# Nanobody design against a DUF5615 domain-containing protein

Target, a DUF5615 domain-containing protein from the Terrabacteria group: MKLLLDEMWPPDIAVQLRRHGHDVDAVAARADFRTQPDPVVWAVAQHEARVIVTENVPDFRQMALEYQSQGRVHAGLIFTNNRRHPRHDRRTAGRLVTALLALLASTAVMTGREHWLD

Starting nanobody, numbered sequentially along its chain, as is the target: QVKLEESGGGSVQTGGSLRLTCAASGRTSRIQLMGWFRQAPGKEREFVSGIIIPLDKTGYADSVKGRFTISRDNAKNTVDLQMNSLKPEDTAIYYCAANTFLDLEFLERNFSYWGQGTQVTVSS

The two are predicted to dock like this:
């Protein structure tokens, strides 16, 4: 499973996950993406076969529905919630790394699916 | 859904010019990708030119670079292909194509909505 963290997350999360041997990229770390609209982030994720990690449920869910309505299978979506993973809390990055490592170690299949990160 | 209609095709002599227009109707606000393909008799359909709408980025097949220009009019939901310095090998049916999701490549499979095509004939 390969991940793409959206722009809301600090790029250090991707660095930590890569140190554990996982293929993780971050929109915030890519100069060509920092101000790009969500449809571009979506297209890159599908091209690179990356599961998007995002807090933006409405926009990415709509893009997944469009993909599926045309018989396409997307790489997957991992949704985060600001109530459970508040960005203002200094501990959130470490908790997100721990939760994503647990998911990456699991047998979970994200292709064509949504997953809510606890 | 999205519906596409081409216009502007016709016959022209070598060195001439034509302007094709593709008019989109329906759920046009969801269109992310538009382009032109062409199919000559006995050949496979090939990419000509395209635009990635959120990036306002254009692409061209090598065979048409410098001769063809793609442009978009947001107010009219149209995409135009200005074809200059036309050659006999440009003779084909030209198809407008679009999709409501974005791909970074202008591959035929990345376009789900197609017009009926317009004939372009370039005579010697």
């Amino acid at each position: 499973m390969k991940l793409l963290l959206d722009e809301m997350w600090p790029p250090d999360i991707a660095v930590q996950l890569r140190r554990h041997g996982h293929d993780v990229d971050a929109v915030a770390a890519r100069a060509d993406f920092r101000t790009q609209p969500d449809p571009v982030v979506w297209a890159v994720a599908q091209h690179e076969a990356r599961v998007i990690v995002t807090e933006n449920v409405p926009d990415f869910r709509q893009m997944a529905l469009e993909y599926q309505s045309q018989g396409r299978v997307h790489a997957g979506l991992i949704f985060t919630n600001n109530r459970r993973h508040p960005r203002h809390d200094r501990r959130t990055a470490g908790r997100l790394v721990t939760a994503l490592l647990a998911l990456l170690a699991s047998t979970a299949v994200m292709t064509g699916r949504e997953h809510w990160l606890d | 859904q999205v519906k596409l209609e081409e216009s502007g095709g016709g016959s022209v002599q070598t060195g001439g010019s034509l302007r094709l227009t593709c008019a989109a109707s329906g759920r046009t606000s969801r269109i992310q990708l538009m382009g032109w393909f062409r199919q000559a008799p006995g050949k496979e359909r090939e990419f000509v030119s395209g635009i990635i709408i959120p990036l306002d980025k254009t692409g061209y097949a090598d065979s048409v670079k410098g001769r063809f220009t793609i442009s978009r009019d947001n107010a009219k939901n149209t995409v135009d292909l200005q074809m200059n310095s036309l050659k006999p090998e440009d003779t084909a049916i030209y198809y407008c194509a679009a999709n409501t999701f974005l791909d970074l490549e202008f591959l035929e499979r990345n376009f789900s909505y197609w017009g009926q095509g317009t004939q372009v004939t370039v005579s010697s």

Nothing here comes from a binding experiment; every structure and effect is a prediction.

## 1. L55→N

Binder L55, in CDR2, rests against target V40. Under the L55→N variant, interaction with the target is predicted to be favoured, and it becomes the baseline. N55 trades the hydrophobic contact for a hydrogen bond to target Q36, while binder L104 gains contact with target H47. The amide probably suits this spot because a polar partner lies beside the valine.

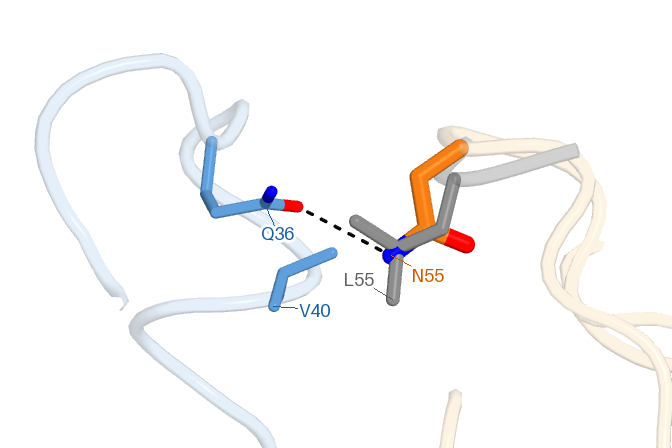
L55→N near target Q36 and V40, with the old side chain gray, the new one orange and target residues blue. Throughout, dashed lines are the polar contacts of just the one model drawn; the text follows the consensus of the predictions, so the two can differ.

## 2. F101→L, L104→E, Y113→W

All three are in CDR3. F101 lies against target Y67, Q70 and R72, L104 covers target A43, V44 and H47, and Y113 grazes target Q70. With these substitutions, the predicted association seems to deteriorate sharply, so the baseline stays. No reliable binding mode emerges. Placing a carboxylate against alanine and valine is a plausible cost, though the three effects cannot be separated.

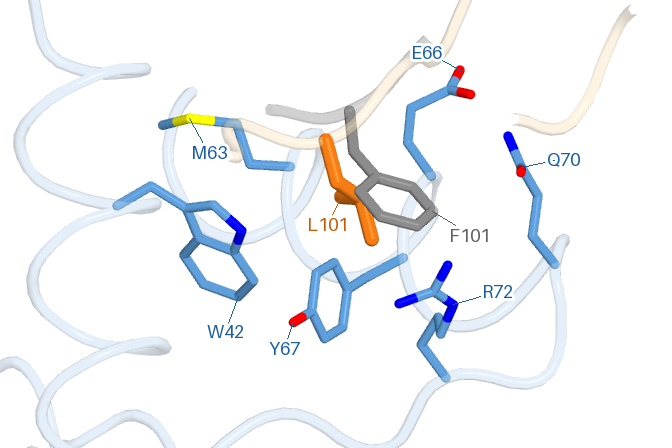
F101→L overlaid on the baseline pose, with target W42, M63, E66, Y67, Q70 and R72.

## 3. N55→Y, N99→L

Both asparagines form hydrogen bonds, N55 to target Q36 and N99, in CDR3, to target Q70. Note: the pair is expected to weaken the complex greatly, and is dropped. The model cannot place the variant with any certainty. Leucine has no way to hydrogen-bond to Q70, and tyrosine may be too bulky at 55; either could be responsible.

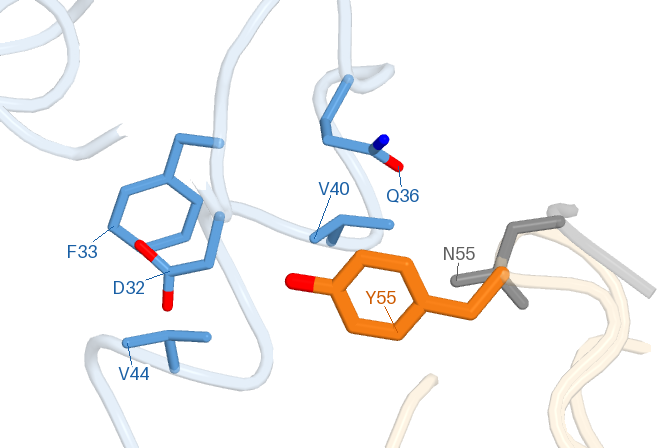
N55→Y near target D32, F33, Q36, V40 and V44.

## 4. N99→V, E105→S

N99 hydrogen-bonds to target Q70, while E105, also in CDR3, has no lasting partner. Flag on this pair: a large predicted affinity loss, so neither is kept. The bound arrangement is again uncertain. Both variants with a nonpolar residue at 99 fare badly, which suggests that the amide matters, although neither changes it alone.

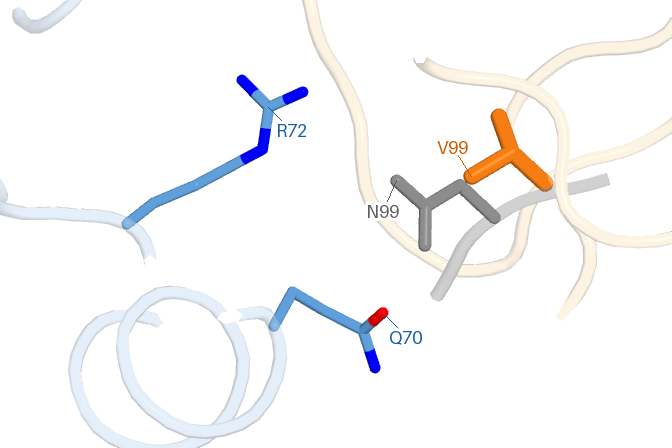
N99→V near target Q70 and R72.

## 5. S112→G

S112, late in CDR3, also hydrogen-bonds to target Q70. Under the S112→G variant, interaction with the target is predicted to be essentially unaffected, and the baseline keeps serine. Glycine only brushes Q70. The lost bond appears dispensable, perhaps because binder N99 and T100 already engage that glutamine.

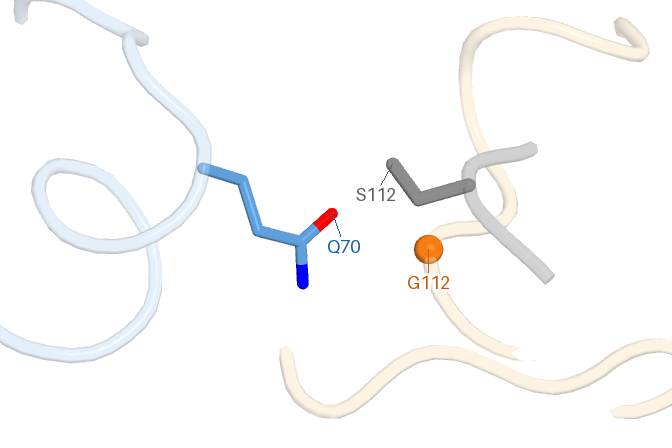
S112→G beside target Q70.

## 6. F101→I, L102→S

F101 meets target Y67, Q70 and R72, and its neighbour L102 covers target P39, V40 and A43. With both replaced, the modelled association seems to deteriorate severely, and the baseline stands. No dependable complex is obtained. Serine is probably too small and polar to cover the leucine's hydrophobic patch, but this trial cannot distinguish that from the loss of the ring at 101.

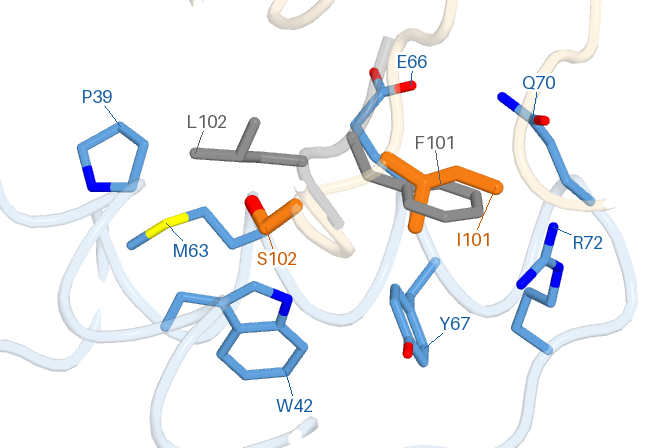
F101→I and L102→S overlaid on the baseline pose, with target P39, W42, M63, E66, Y67, Q70 and R72.

## 7. F101→D, D103→Y

F101 supplies nonpolar contact with target Y67, Q70 and R72, and D103, in the same loop, forms a salt bridge with that arginine. Note: these substitutions are expected to weaken the complex considerably, and are discarded. The binder's position is unresolved. Moving the acid to 101 likely buries a charge where a hydrophobic group sat, while tyrosine cannot replace the ion pair.

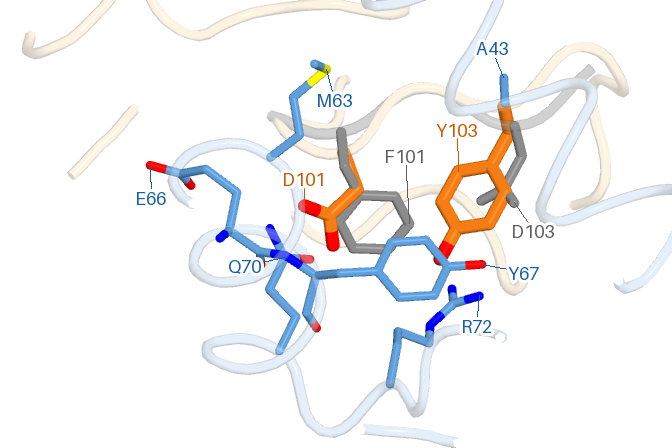
F101→D and D103→Y overlaid on the baseline pose, with target A43, M63, E66, Y67, Q70 and R72.

## 8. Q32→L, D103→N

Binder Q32, in CDR1, leans on target P39, and D103 pairs with target R72. Flag on these two: a steep drop in predicted affinity, leaving the baseline in place. There is no trustworthy pose to inspect. Asparagine keeps the shape of aspartate but lacks its charge, so the missing salt bridge is a reasonable suspect, as is the change at 32.

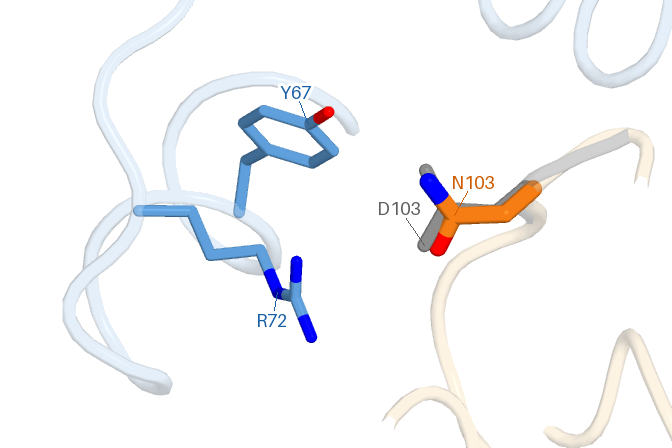
D103→N near target Y67 and R72.

## 9. I52→L, N55→L

In CDR2, I52 makes no persistent target contact and N55 hydrogen-bonds to target Q36. Under this double variant, interaction with the target is predicted to be favoured, giving a new baseline. L55 returns to target V40, L52 stays off the target, and binder P54 loses contact with target P39. The design now differs from the start only by I52→L, which points to an indirect effect, perhaps on loop shape. The contacts themselves do not explain the gain.

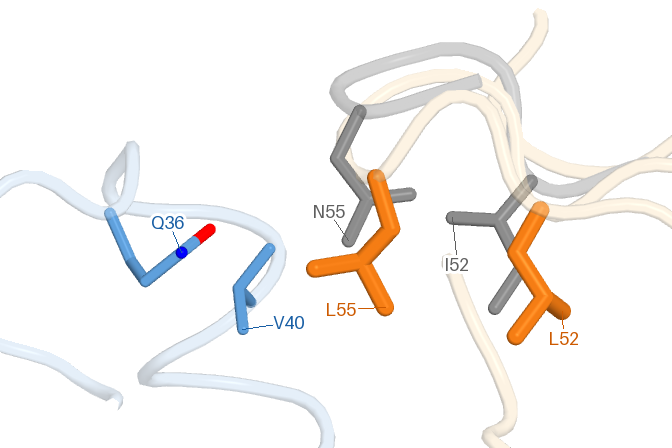
N55→L and I52→L, with target Q36 and V40.

## 10. L55→G, F101→Y

L55 sits on target V40, and F101 on target Y67, Q70 and R72. With these substitutions, the computed association seems to deteriorate markedly, and neither goes forward. The prediction settles on no clear placement. Glycine leaves no side chain for either V40 or Q36 and may loosen CDR2, while tyrosine's hydroxyl may not fit at 101.

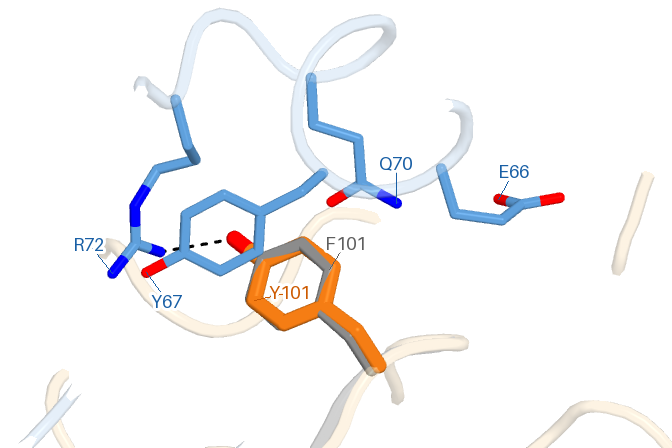
F101→Y near target E66, Y67, Q70 and R72.

## 11. Q32→L, R109→K, N110→D

Binder Q32 contacts target P39. In CDR3, R109 skims target R72 and N110 hydrogen-bonds to it. Note: the trio is expected to weaken the complex substantially, so the baseline is retained. No credible binding geometry results. Q32→L recurs from trial 8, hinting that leucine is poorly tolerated there, but both trials also alter a partner of R72.

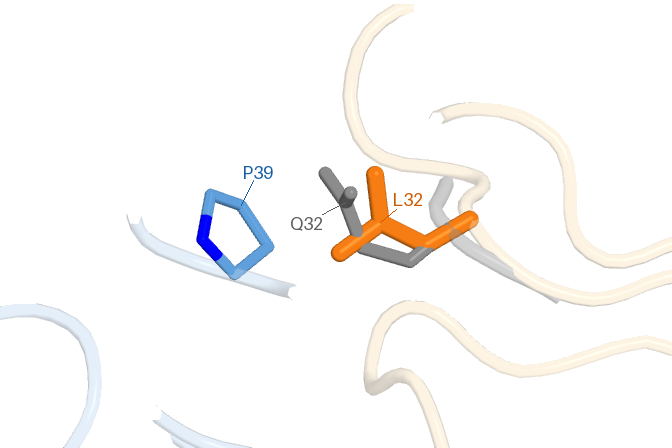
Q32→L beside target P39.

## 12. T100→N, Y113→R

T100 hydrogen-bonds to target E66 and Q70 and lies close against E66, while Y113 touches both only lightly. Flag on this pair: a possible no-op for predicted affinity, and it is not adopted. N100 stays against E66 without the hydrogen bonds, R113 merely grazes E66, and binder L102 picks up contact with target P39. The threonine's bonds seem either nonessential or offset by the other changes.

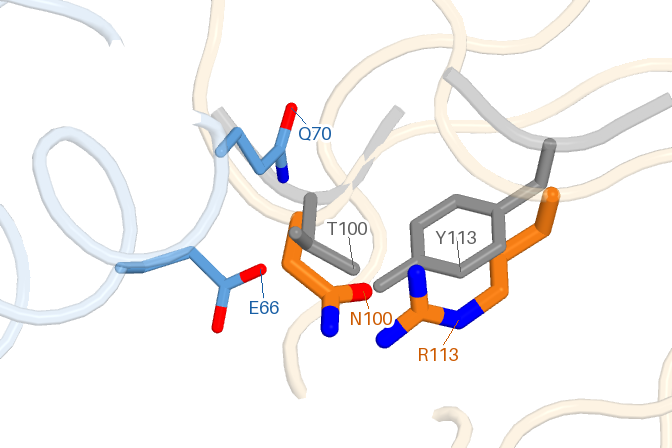
T100→N and Y113→R near target E66 and Q70.

## 13. S112→R

The serine's hydroxyl bonds to target Q70. Under the S112→R variant, interaction with the target is expected to be largely unaffected, and the baseline is unchanged. Arginine lies along Q70 instead, and binder R30 loses contact with target Q62. Since both glycine and arginine are tolerated, position 112 probably has room to spare.

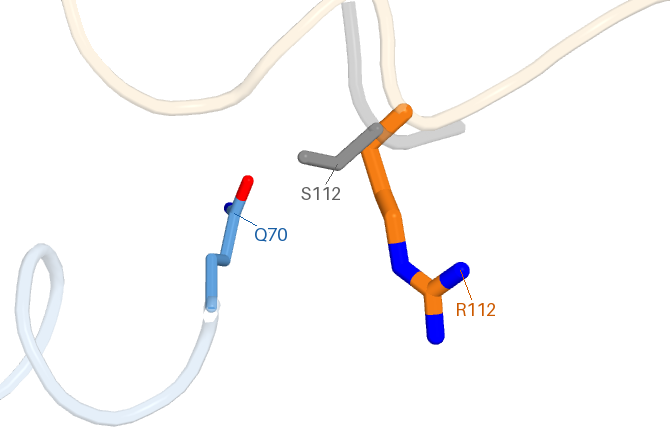
S112→R beside target Q70.

## 14. F101→I, E105→D

F101 lies against target Y67, Q70 and R72, and E105 just reaches target H47. With this pair, the predicted association seems to improve, and the variant becomes the baseline. I101 keeps all three partners and adds target E66, while D105 has no consistent contact. The compact, branched side chain may fit better than the ring, though E105→D could contribute. Because isoleucine is accepted here, L102→S becomes the likelier cause of the loss in trial 6.

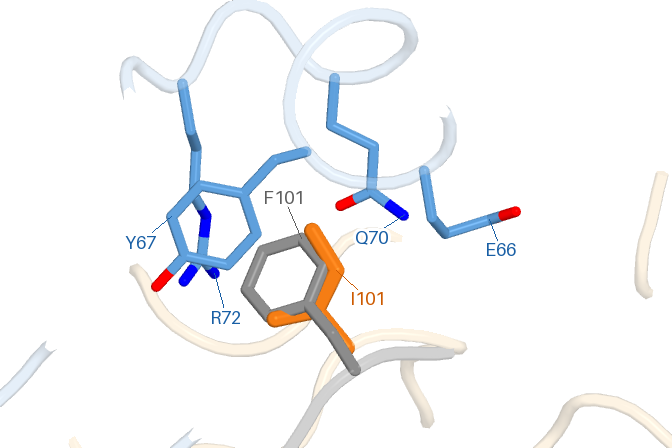
F101→I among target E66, Y67, Q70 and R72.

## 15. T58→I, D105→E, S112→R

Neither T58, in CDR2, nor D105 holds a target contact; S112 hydrogen-bonds to target Q70. Note: these substitutions are expected to leave the complex about as stable as before, and are not kept. I58 remains off the target and E105 brushes target H47. R112 rests on Q70 and hydrogen-bonds to the backbone of target S69, apparently only making up for the serine's bond.

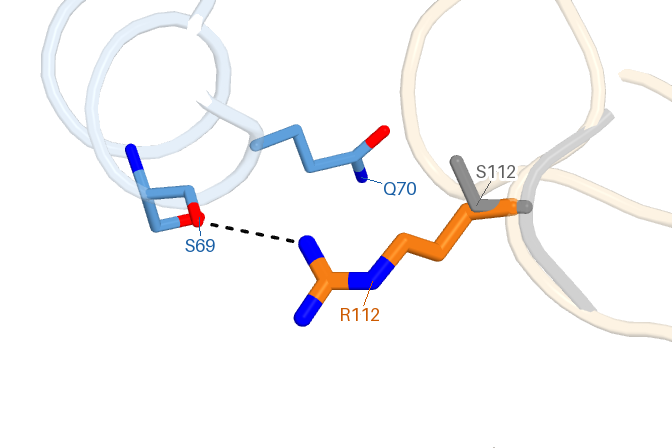
S112→R with target S69 and Q70.

## 16. D105→E, S112→R

The same two CDR3 substitutions are made with T58 left intact. Again D105 starts without a partner and S112 bonds to target Q70. Flag on this pair: little or no change in predicted affinity, so the baseline remains. E105 grazes target H47, and R112 contacts Q70 without the S69 bond. Restoring glutamate has no evident cost, which suggests that I101 supplies most of the gain in trial 14.

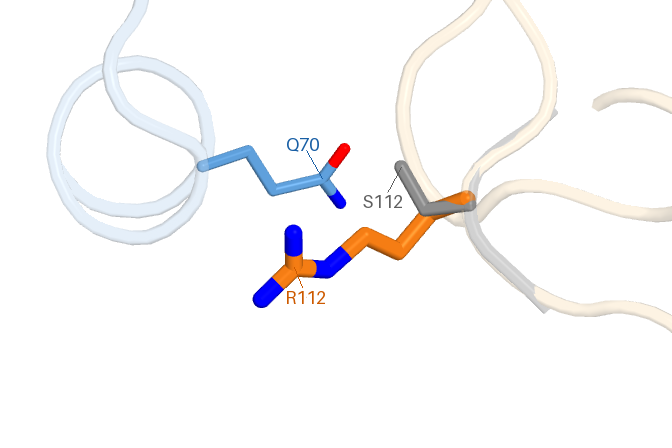
S112→R next to target Q70.

## 17. R30→S, L33→M, S112→R

In CDR1, R30 forms a salt bridge with target E66 in the starting design but now only skims target Q62, and L33 has no regular contact. S112 bonds to target Q70. Under this triple variant, interaction with the target is predicted to be favoured, and all three join the baseline.

Neither S30 nor M33 engages the target, but binder R27 gains a salt bridge with E66. R112 lies on Q70 and bonds to the backbone of target S69. As S112→R makes little difference in earlier trials, the CDR1 substitutions are the likelier source, perhaps by letting R27 reach the glutamate.

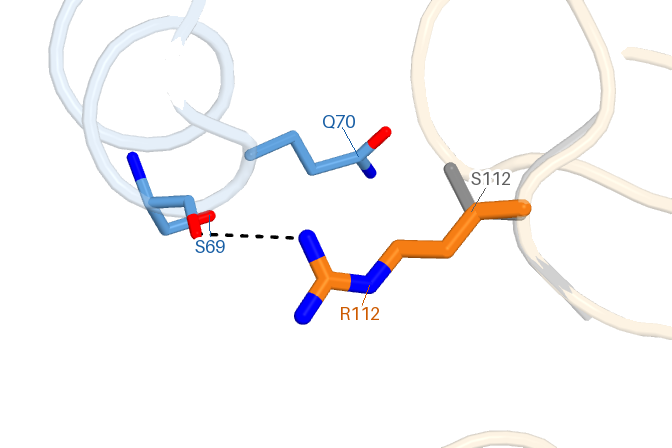
S112→R alongside target S69 and Q70.

## 18. L55→D, I101→L

L55 contacts target V40, and I101 fits against target E66, Y67, Q70 and R72. With these substitutions, the predicted association seems to deteriorate greatly, and the baseline stands. D55 makes only glancing contact with target Q36 and V40, L101 keeps all four partners, and binder P54 gains contact with target P37. A charge beside V40 is the more visible problem, since neutral asparagine is accepted at 55, but leucine's different shape at 101 may also count.

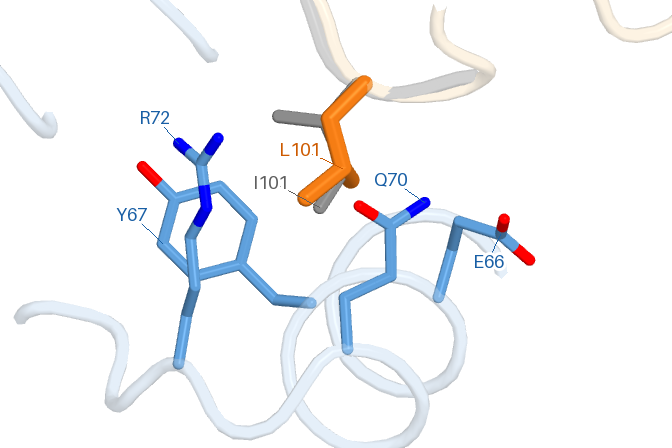
I101→L among target E66, Y67, Q70 and R72.

## What the predictions favour

The best design, from trial 17, carries R30→S, L33→M, I52→L, F101→I, E105→D and S112→R. Its interface is modelled with confidence, and it is predicted to bind far better than the start.

Final sequence: QVKLEESGGGSVQTGGSLRLTCAASGRTSSIQMMGWFRQAPGKEREFVSGILIPLDKTGYADSVKGRFTISRDNAKNTVDLQMNSLKPEDTAIYYCAANTILDLDFLERNFRYWGQGTQVTVSS

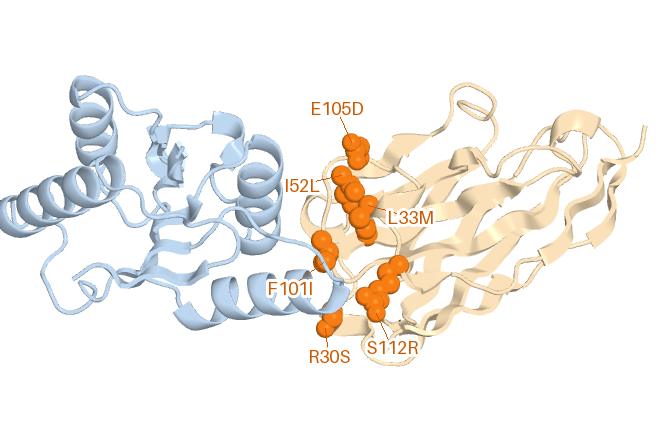
The final complex, with the target pale blue, the binder pale orange and side chains that differ from the start as orange spheres.

CDR3 carries most of the interface. The predictions favour hydrophobic side chains at binder 102 and 104, where leucines cover the helical target patch of P39, V40, A43, V44 and H47. Binder Q32 and L55 flank them on P39 and V40, and asparagine is an alternative at 55 by reaching target Q36. Against target Y67 and its neighbours, binder 101 suits isoleucine, with phenylalanine also workable.

The polar target residues call for complementary partners: an acid at binder 103 for R72, an arginine at 27 for E66, and a hydrogen-bonding amide at 99 for Q70. Binder T100 bonds to E66 and Q70 but appears to tolerate asparagine, and positions 58, 112 and 113 look permissive.

The predictions argue against charged or small polar residues at binder 101, 102 and 104, nonpolar residues at 99, and loss of the charge at 103. Leucine at 32, leucine or tyrosine at 101, and glycine, aspartate or tyrosine at 55 also look risky. All these warnings come from combined substitutions, so each individual effect remains an inference.